Reading a nanobody interface with a carrier protein

The starting design is a nanobody that rests against a largely helical face of a carrier domain-containing protein from Jeotgalibacillus. Every structure here, and every gain, loss or lack of change, is computed rather than measured.

Target, possibly one domain of the protein: MKSAKELEQLVVKLIAETFERHQPEEIDVMSHLQDDLDLDSVMMLHLIVEMELATGLEIPDESLSVEKLQTVQSLVQLMEERQREGMK

Starting nanobody: EVQLVESGGGLVQAGGSLRLSCAASGFTVSSHLMTWYRQAPGKEREWVAAILPRGSTFYADSVKGRFTISRDNSKNTVYLQMNSLKPEDTAVYYCNVDLRRPSGGFEEYWGQGTQVTVSS

This is the structural model for those sequences.
Amino acid sequence: MKSAKELEQLVVKLIAETFERHQPEEIDVMSHLQDDLDLDSVMMLHLIVEMELATGLEIPDESLSVEKLQTVQSLVQLMEERQREGMK
Amino acid sequence: EVQLVESGGGLVQAGGSLRLSCAASGFTVSSHLMTWYRQAPGKEREWVAAILPRGSTFYADSVKGRFTISRDNSKNTVYLQMNSLKPEDTAVYYCNVDLRRPSGGFEEYWGQGTQVTVSS
């Protein structure tokens, strides 16, 4: 089970590696995925796929809305929730 | 060699249906995010639909309820079923995949496209 800090580090790493648009140092937990990091809808889906592959967790389709996934921190919180669900 | 080959386009009257195919080689479609895009003359390419490795599907608002993305893993082929077609759907349709490079990062692969023309 990863800590919030470990999940943050993983999400930052995946964003940087998947898109090659930002260095890890340029990404902050409060960065807006669309407004600051320029991730469009398809790039968001790609990131979700990479997150599922890296963690083995499954993210429900209902969790994949712009309203719910605004910042890097939103992704970290989603993954924390999925880890807790996987323990049930 | 990675290849994507779209087919199934054509001329159809408004209200009609078409099924597009994207035959893939050099990788396994069920292991990757597969997408359809379209580009009308004079416009930017726009996303249409996606299917995830686990089978979940997502659609642009303009096509929800009319288009269905699917795949047949035994044929390594992705499909786009287009129903209730409108003249606004007229475009060249492309399938796309991004594949991880051995050196890191992802490489974009696109098919040549297939023309869909919807007459009023």

Numbering is sequential along each chain, with no antibody scheme. The binder's Leu33 (CDR1), Trp47 (framework), and Leu52, Pro53 and Phe58 (CDR2) cover a mostly hydrophobic target patch of Val42, Leu45, His46, Val49 and Leu64. Binder Arg54, Ser56, Arg100 and Arg101 meet acidic residues around it, while Phe106 in CDR3 lies against target Thr18, His46 and Glu50. Each round edits the best design so far, called the template, and only improvements carry forward.

What does R54H do in CDR2?

Result: It is predicted to weaken binding. Arg54 forms salt bridges with target Glu52 and Asp61, rests against Glu58 and hydrogen-bonds to the Ile59 backbone. Histidine, shorter and mostly neutral, only grazes them.

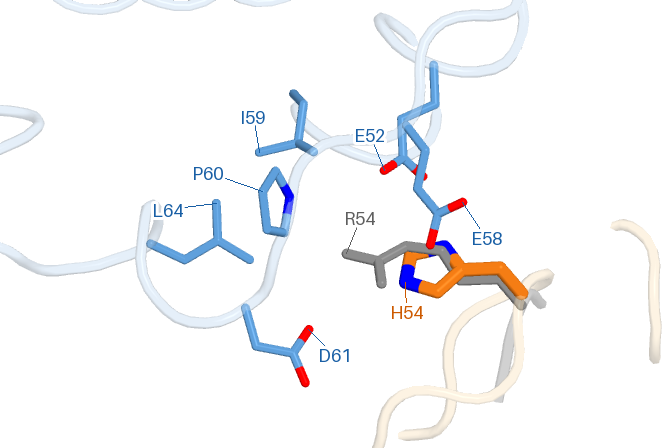
R54H near target Glu52, Glu58, Ile59 and Asp61, with the old side chain gray, the new one orange and target residues blue. Throughout, dashed lines are the polar contacts of just the one model drawn; the text follows the consensus of the predictions, so the two can differ.

How does L52F fare in the same loop?

Result: The edit is expected to enhance affinity and joins the template. Leucine touches only target Val49, whereas phenylalanine also reaches Leu45, Ile48, Glu52 and Leu64. Binder Leu33 and Trp47 gain contacts with target Val49 and Leu45, respectively, suggesting that the ring seats the whole patch more snugly.

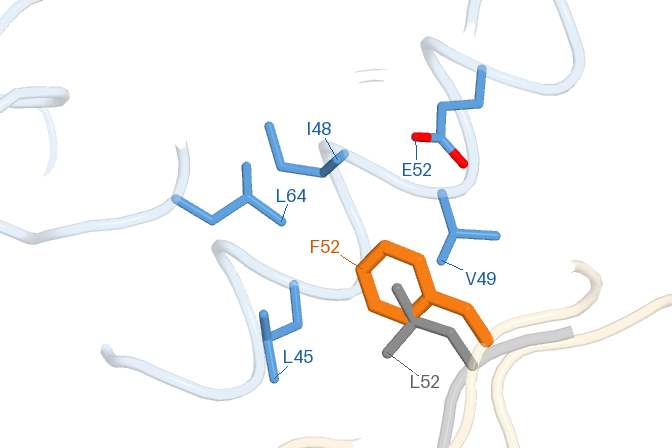
L52F beside target Leu45, Ile48, Val49, Glu52 and Leu64.

What about P53V, next door?

Result: It is predicted to be very harmful. Pro53 leans on target Val49, and with valine the nanobody cannot be placed reliably. Proline's rigidity may hold CDR2 in shape.

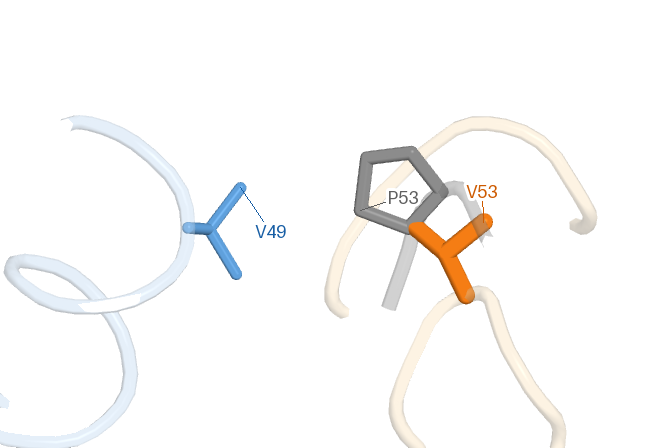
P53V beside target Val49.

What follows from S31T in CDR1?

Result: This edit is predicted to be harmless but brings no clear gain, so it is not kept. Serine and threonine alike merely brush target Leu53, apparently leaving the extra methyl group little to do.

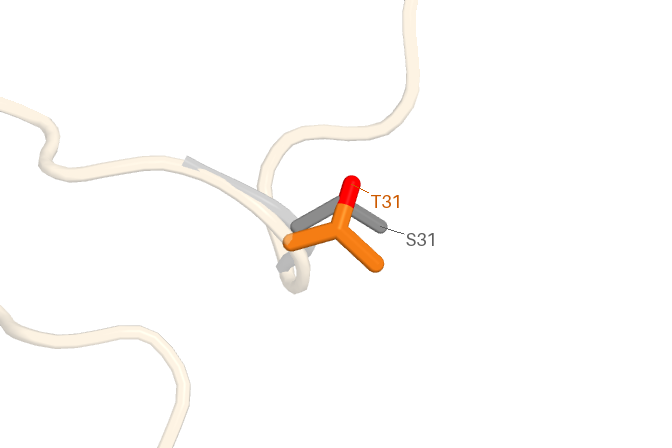
S31T, with no target residue close enough to draw.

How does A50G affect CDR2?

Result: Affinity is expected to fall sharply. Ala50 hardly reaches target Leu45, and glycine keeps no stable contact. That does not explain so large a loss, though added flexibility might.

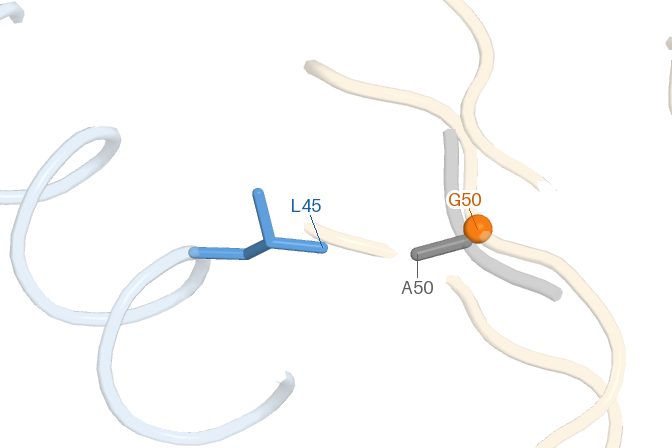
A50G near target Leu45.

What happens when L33H and R54K come together?

Result: The pair is predicted to weaken binding greatly. Leu33 covers target Leu45, His46 and Val49, and Arg54 bridges target Glu52 and Asp61, but the variant has no dependable placement. Histidine's polarity or lysine's more limited hydrogen bonding could be responsible.

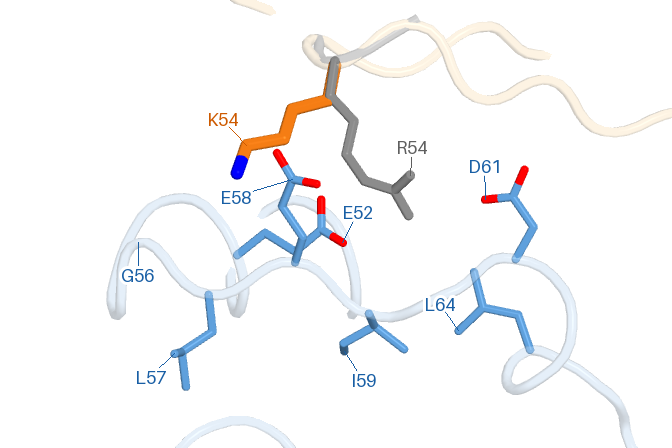
R54K, with the variant laid onto the earlier design's pose, near target Glu52, Glu58, Ile59 and Asp61.

And F52I with S56R?

Result: Together they are expected to reduce affinity substantially. Arg56 replaces serine's hydrogen bond to target Asp61 with a salt bridge, but Ile52 retains only target Val49 from the ring's broad footprint. Binder Leu33, Trp47 and Arg54 also lose packing. Neither edit can be blamed alone.

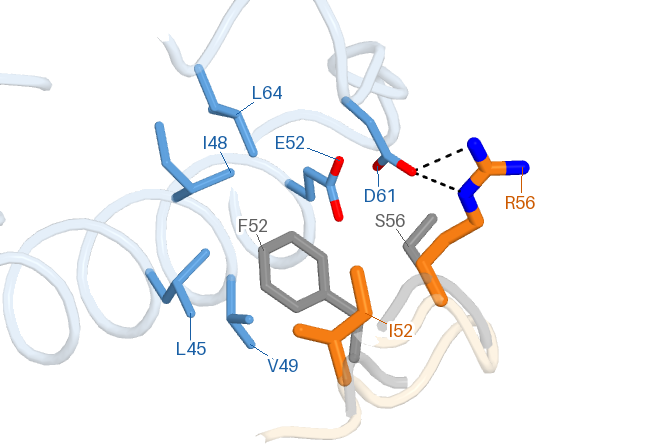
F52I and S56R among target Leu45, Ile48, Val49, Asp61 and Leu64.

What does F58L change?

Result: It is predicted to be strongly harmful. Leucine keeps the contacts with target Leu45 and Leu64 but loses Asp61. Elsewhere, binder Tyr37 and Asp98 gain contacts, while Arg100 loses a salt bridge to target Glu17 and Phe106 leaves target Glu50. The ring may help set how the whole nanobody sits.

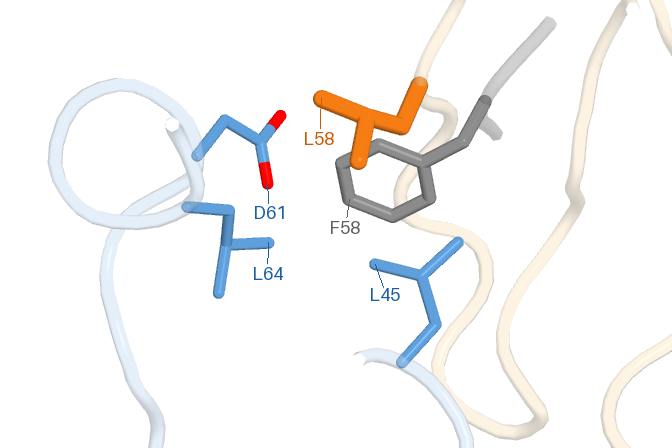
F58L beside target Leu45, Asp61 and Leu64.

How does P53G compare with the template?

Result: Predicted binding is far weaker. Proline's contact with target Val49 gives way to an uncertain complex. Since valine and glycine both fare badly, the backbone constraint of proline probably matters.

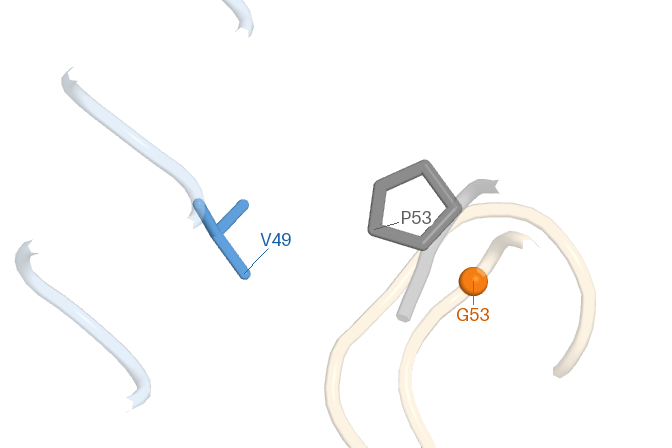
P53G beside target Val49.

What does F106Y do in CDR3?

Result: The edit is expected to reduce affinity. Tyrosine preserves the packing against target Thr18, His46 and Glu50 and adds a hydrogen bond to Glu50, so the contacts do not explain the loss.

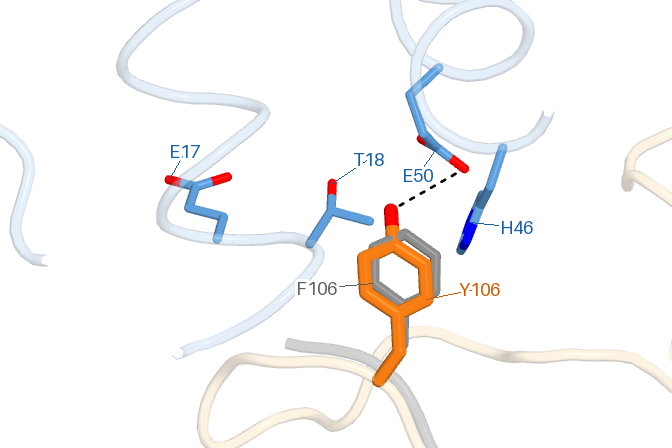
F106Y near target Glu17, Thr18, His46 and Glu50.

What comes of pairing R54V with F58K?

Result: The combination is predicted to be very harmful. No convincing bound arrangement emerges once Arg54's salt bridges and Phe58's cover of target Leu45 and Leu64 are removed. Lysine's charge seems to offer no rescue, although the two effects cannot be separated.

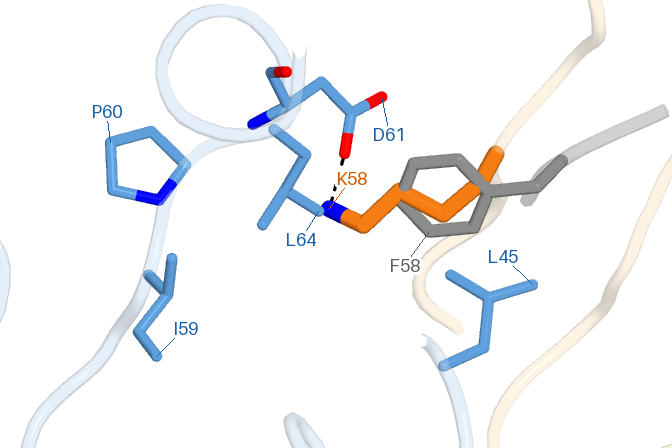
F58K near target Leu45, Asp61 and Leu64.

How about F52K with F106T?

Result: These edits are predicted to weaken binding greatly. Lys52 gains salt bridges to target Glu52 and Asp61 but gives up most of the ring's packing, and binder Arg54 loses its hold on target Glu52. Thr106 trades its predecessor's packing for a hydrogen bond to the target's Thr18 backbone. The new polar contacts apparently cannot repay what is lost.

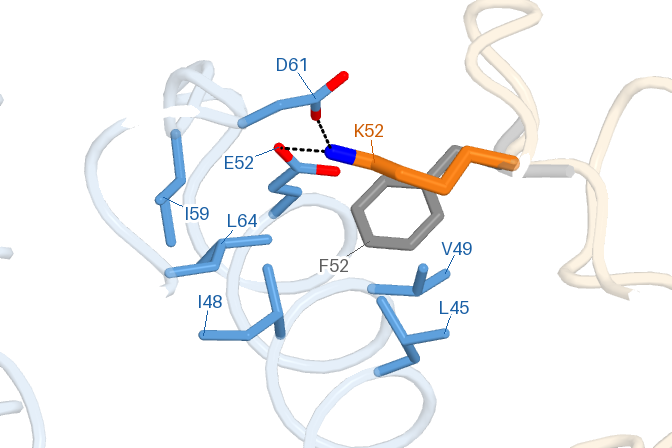
F52K among target Leu45, Val49, Glu52 and Asp61.

What is the effect of S56H?

Result: Expected affinity drops. Histidine keeps serine's hydrogen bond to target Asp61 and also presses against it, while binder Arg54 swaps its salt bridge there for one with target Glu58. The larger side chain may crowd the arginine.

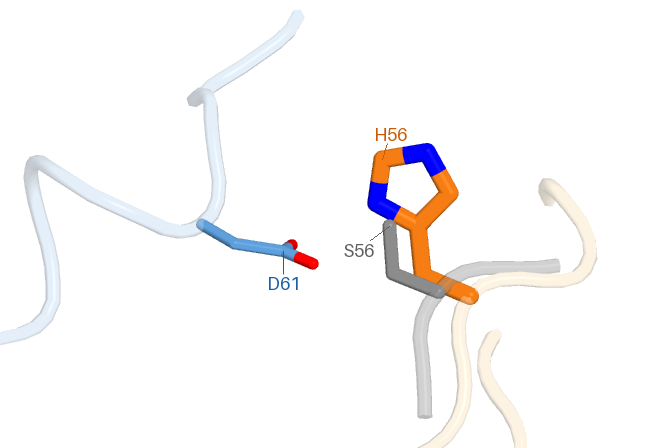
S56H beside target Asp61.

And S56F at that same position?

Result: It is predicted to be severely harmful. Phenylalanine lies against target Pro60 and Asp61 but cannot make serine's hydrogen bond. Binder Arg54 again loses its bridge to Asp61, and both it and Trp47 lose packing, which also fits crowding.

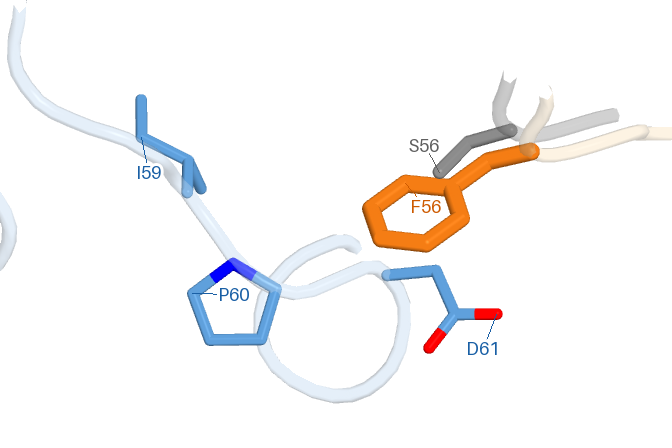
S56F near target Ile59, Pro60 and Asp61.

What happens with R54G?

Result: The edit is expected to reduce affinity sharply. Glycine holds none of arginine's contacts, and binder Ser56 and Phe58 let go of target Asp61. New contacts with target Pro60 and Glu20 do not compensate, suggesting that Arg54 anchors its neighbours too.

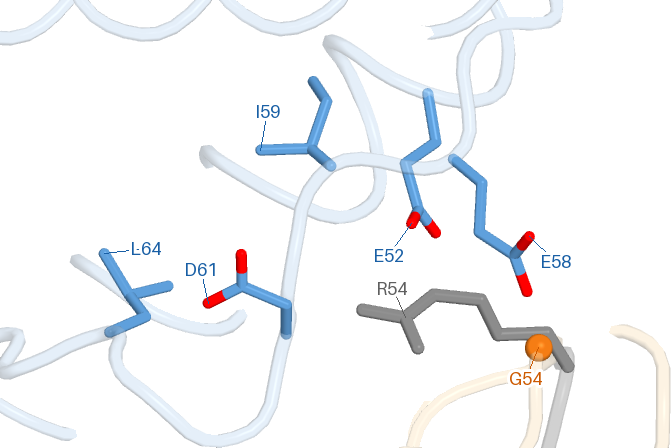
R54G near target Glu52, Glu58, Ile59 and Asp61.

How do R54F and F58Y fare together?

Result: They are predicted to weaken binding considerably. Phe54 spreads over target Glu52, Gly56, Leu57 and Glu58 without arginine's salt bridges. Tyr58 keeps target Leu45 and Leu64, but both it and binder Ser56 lose target Asp61. Packing seems a poor substitute for charge pairing here, though this round does not isolate that.

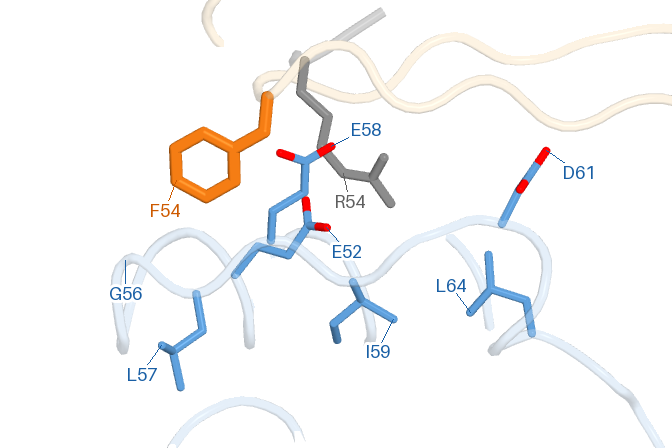
R54F beside target Glu52, Gly56, Leu57 and Glu58.

What does F58Y do alone?

Result: It is predicted to be harmful, though less so than with R54F. Tyrosine keeps the contacts with target Leu45, Asp61 and Leu64 and adds a hydrogen bond to Asp61. The contacts leave the loss unexplained, but stripping water from the hydroxyl may be costly.

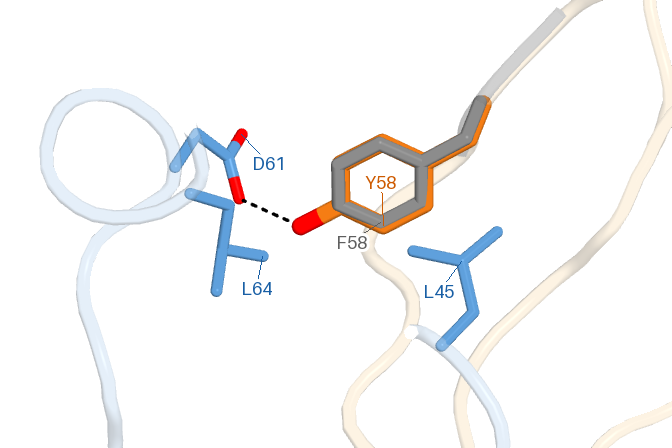
F58Y beside target Leu45, Asp61 and Leu64.

What about L33F with F106M?

Result: The pair is predicted to strengthen binding, and both edits enter the template. Phe33 adds target Val42 to leucine's contacts with Leu45, His46 and Val49. Met106 keeps target Thr18 and Glu50 but leaves His46. Fuller cover of the hydrophobic patch is a plausible cause, but neither edit is tested alone.

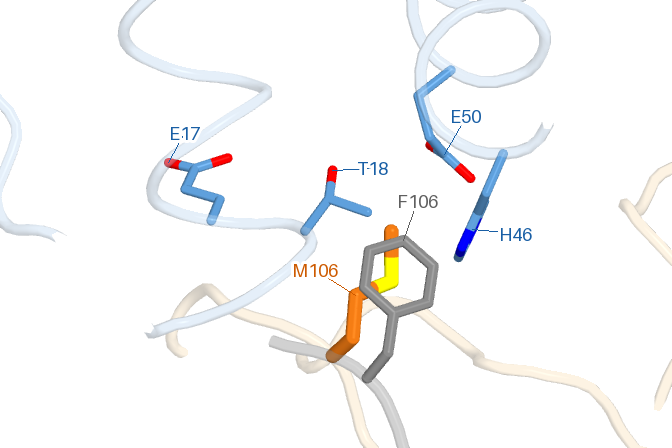
F106M near target Glu17, Thr18, His46 and Glu50.

What follows from F52Q with G104L?

Result: A large loss of affinity is expected. Phe52 covers target Leu45, Ile48, Val49 and Leu64, and Gly104 only skims target Glu20, while the variant finds no reliable position. A polar amide on that patch could be the cause, as could a less flexible CDR3.

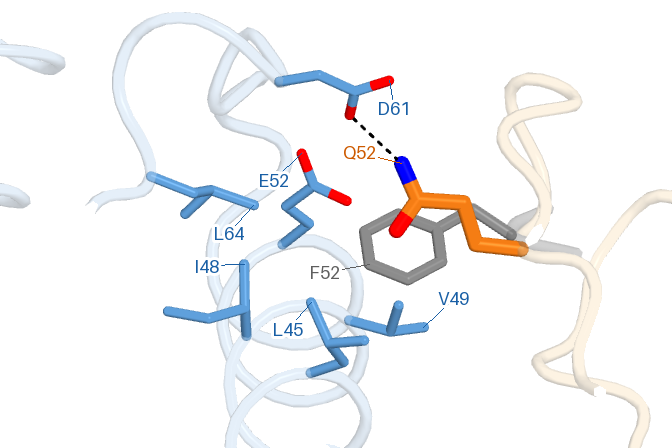
F52Q among target Leu45, Ile48, Val49 and Leu64.

The best design overall carries L33F, L52F and F106M. It is predicted to bind better than the starting nanobody, and its interface is modelled with confidence.

Final nanobody: EVQLVESGGGLVQAGGSLRLSCAASGFTVSSHFMTWYRQAPGKEREWVAAIFPRGSTFYADSVKGRFTISRDNSKNTVYLQMNSLKPEDTAVYYCNVDLRRPSGGMEEYWGQGTQVTVSS

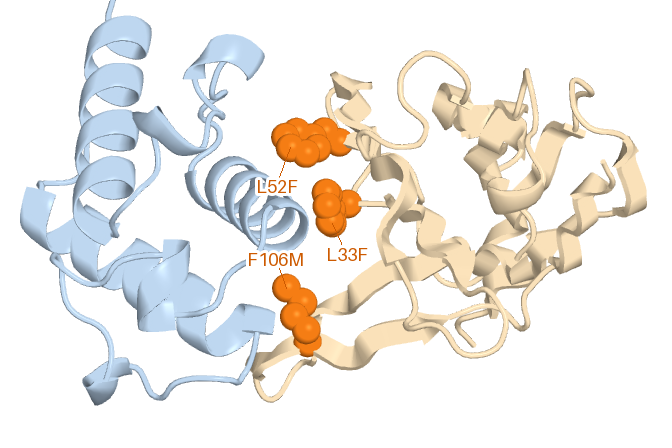
The whole final complex, with the target pale blue, the binder pale orange and side chains that differ from the start as orange spheres.

The predictions favor broad hydrophobic cover of target Val42, Leu45, Ile48, Val49 and Leu64, supplied by binder Phe52, Phe58, Trp47 and Phe33, the last supported only together with Met106. Around the acidic rim they favor arginine at binder position 54, with a small hydrogen-bonding serine at 56, while the unedited Arg100 and Arg101 pair with target Glu17, Glu50 and Glu20. They also favor keeping binder Ala50 and Pro53, probably for loop shape.

The changes they disfavor in the binder are glycine at 50, 53 or 54, bulk at 56, leucine at 58 and tyrosine at 58 or 106. Smaller or polar side chains at 52 also fare badly, though the polar ones appear only in paired edits. On this target, an added hydrogen bond or salt bridge is no guarantee of stronger predicted binding.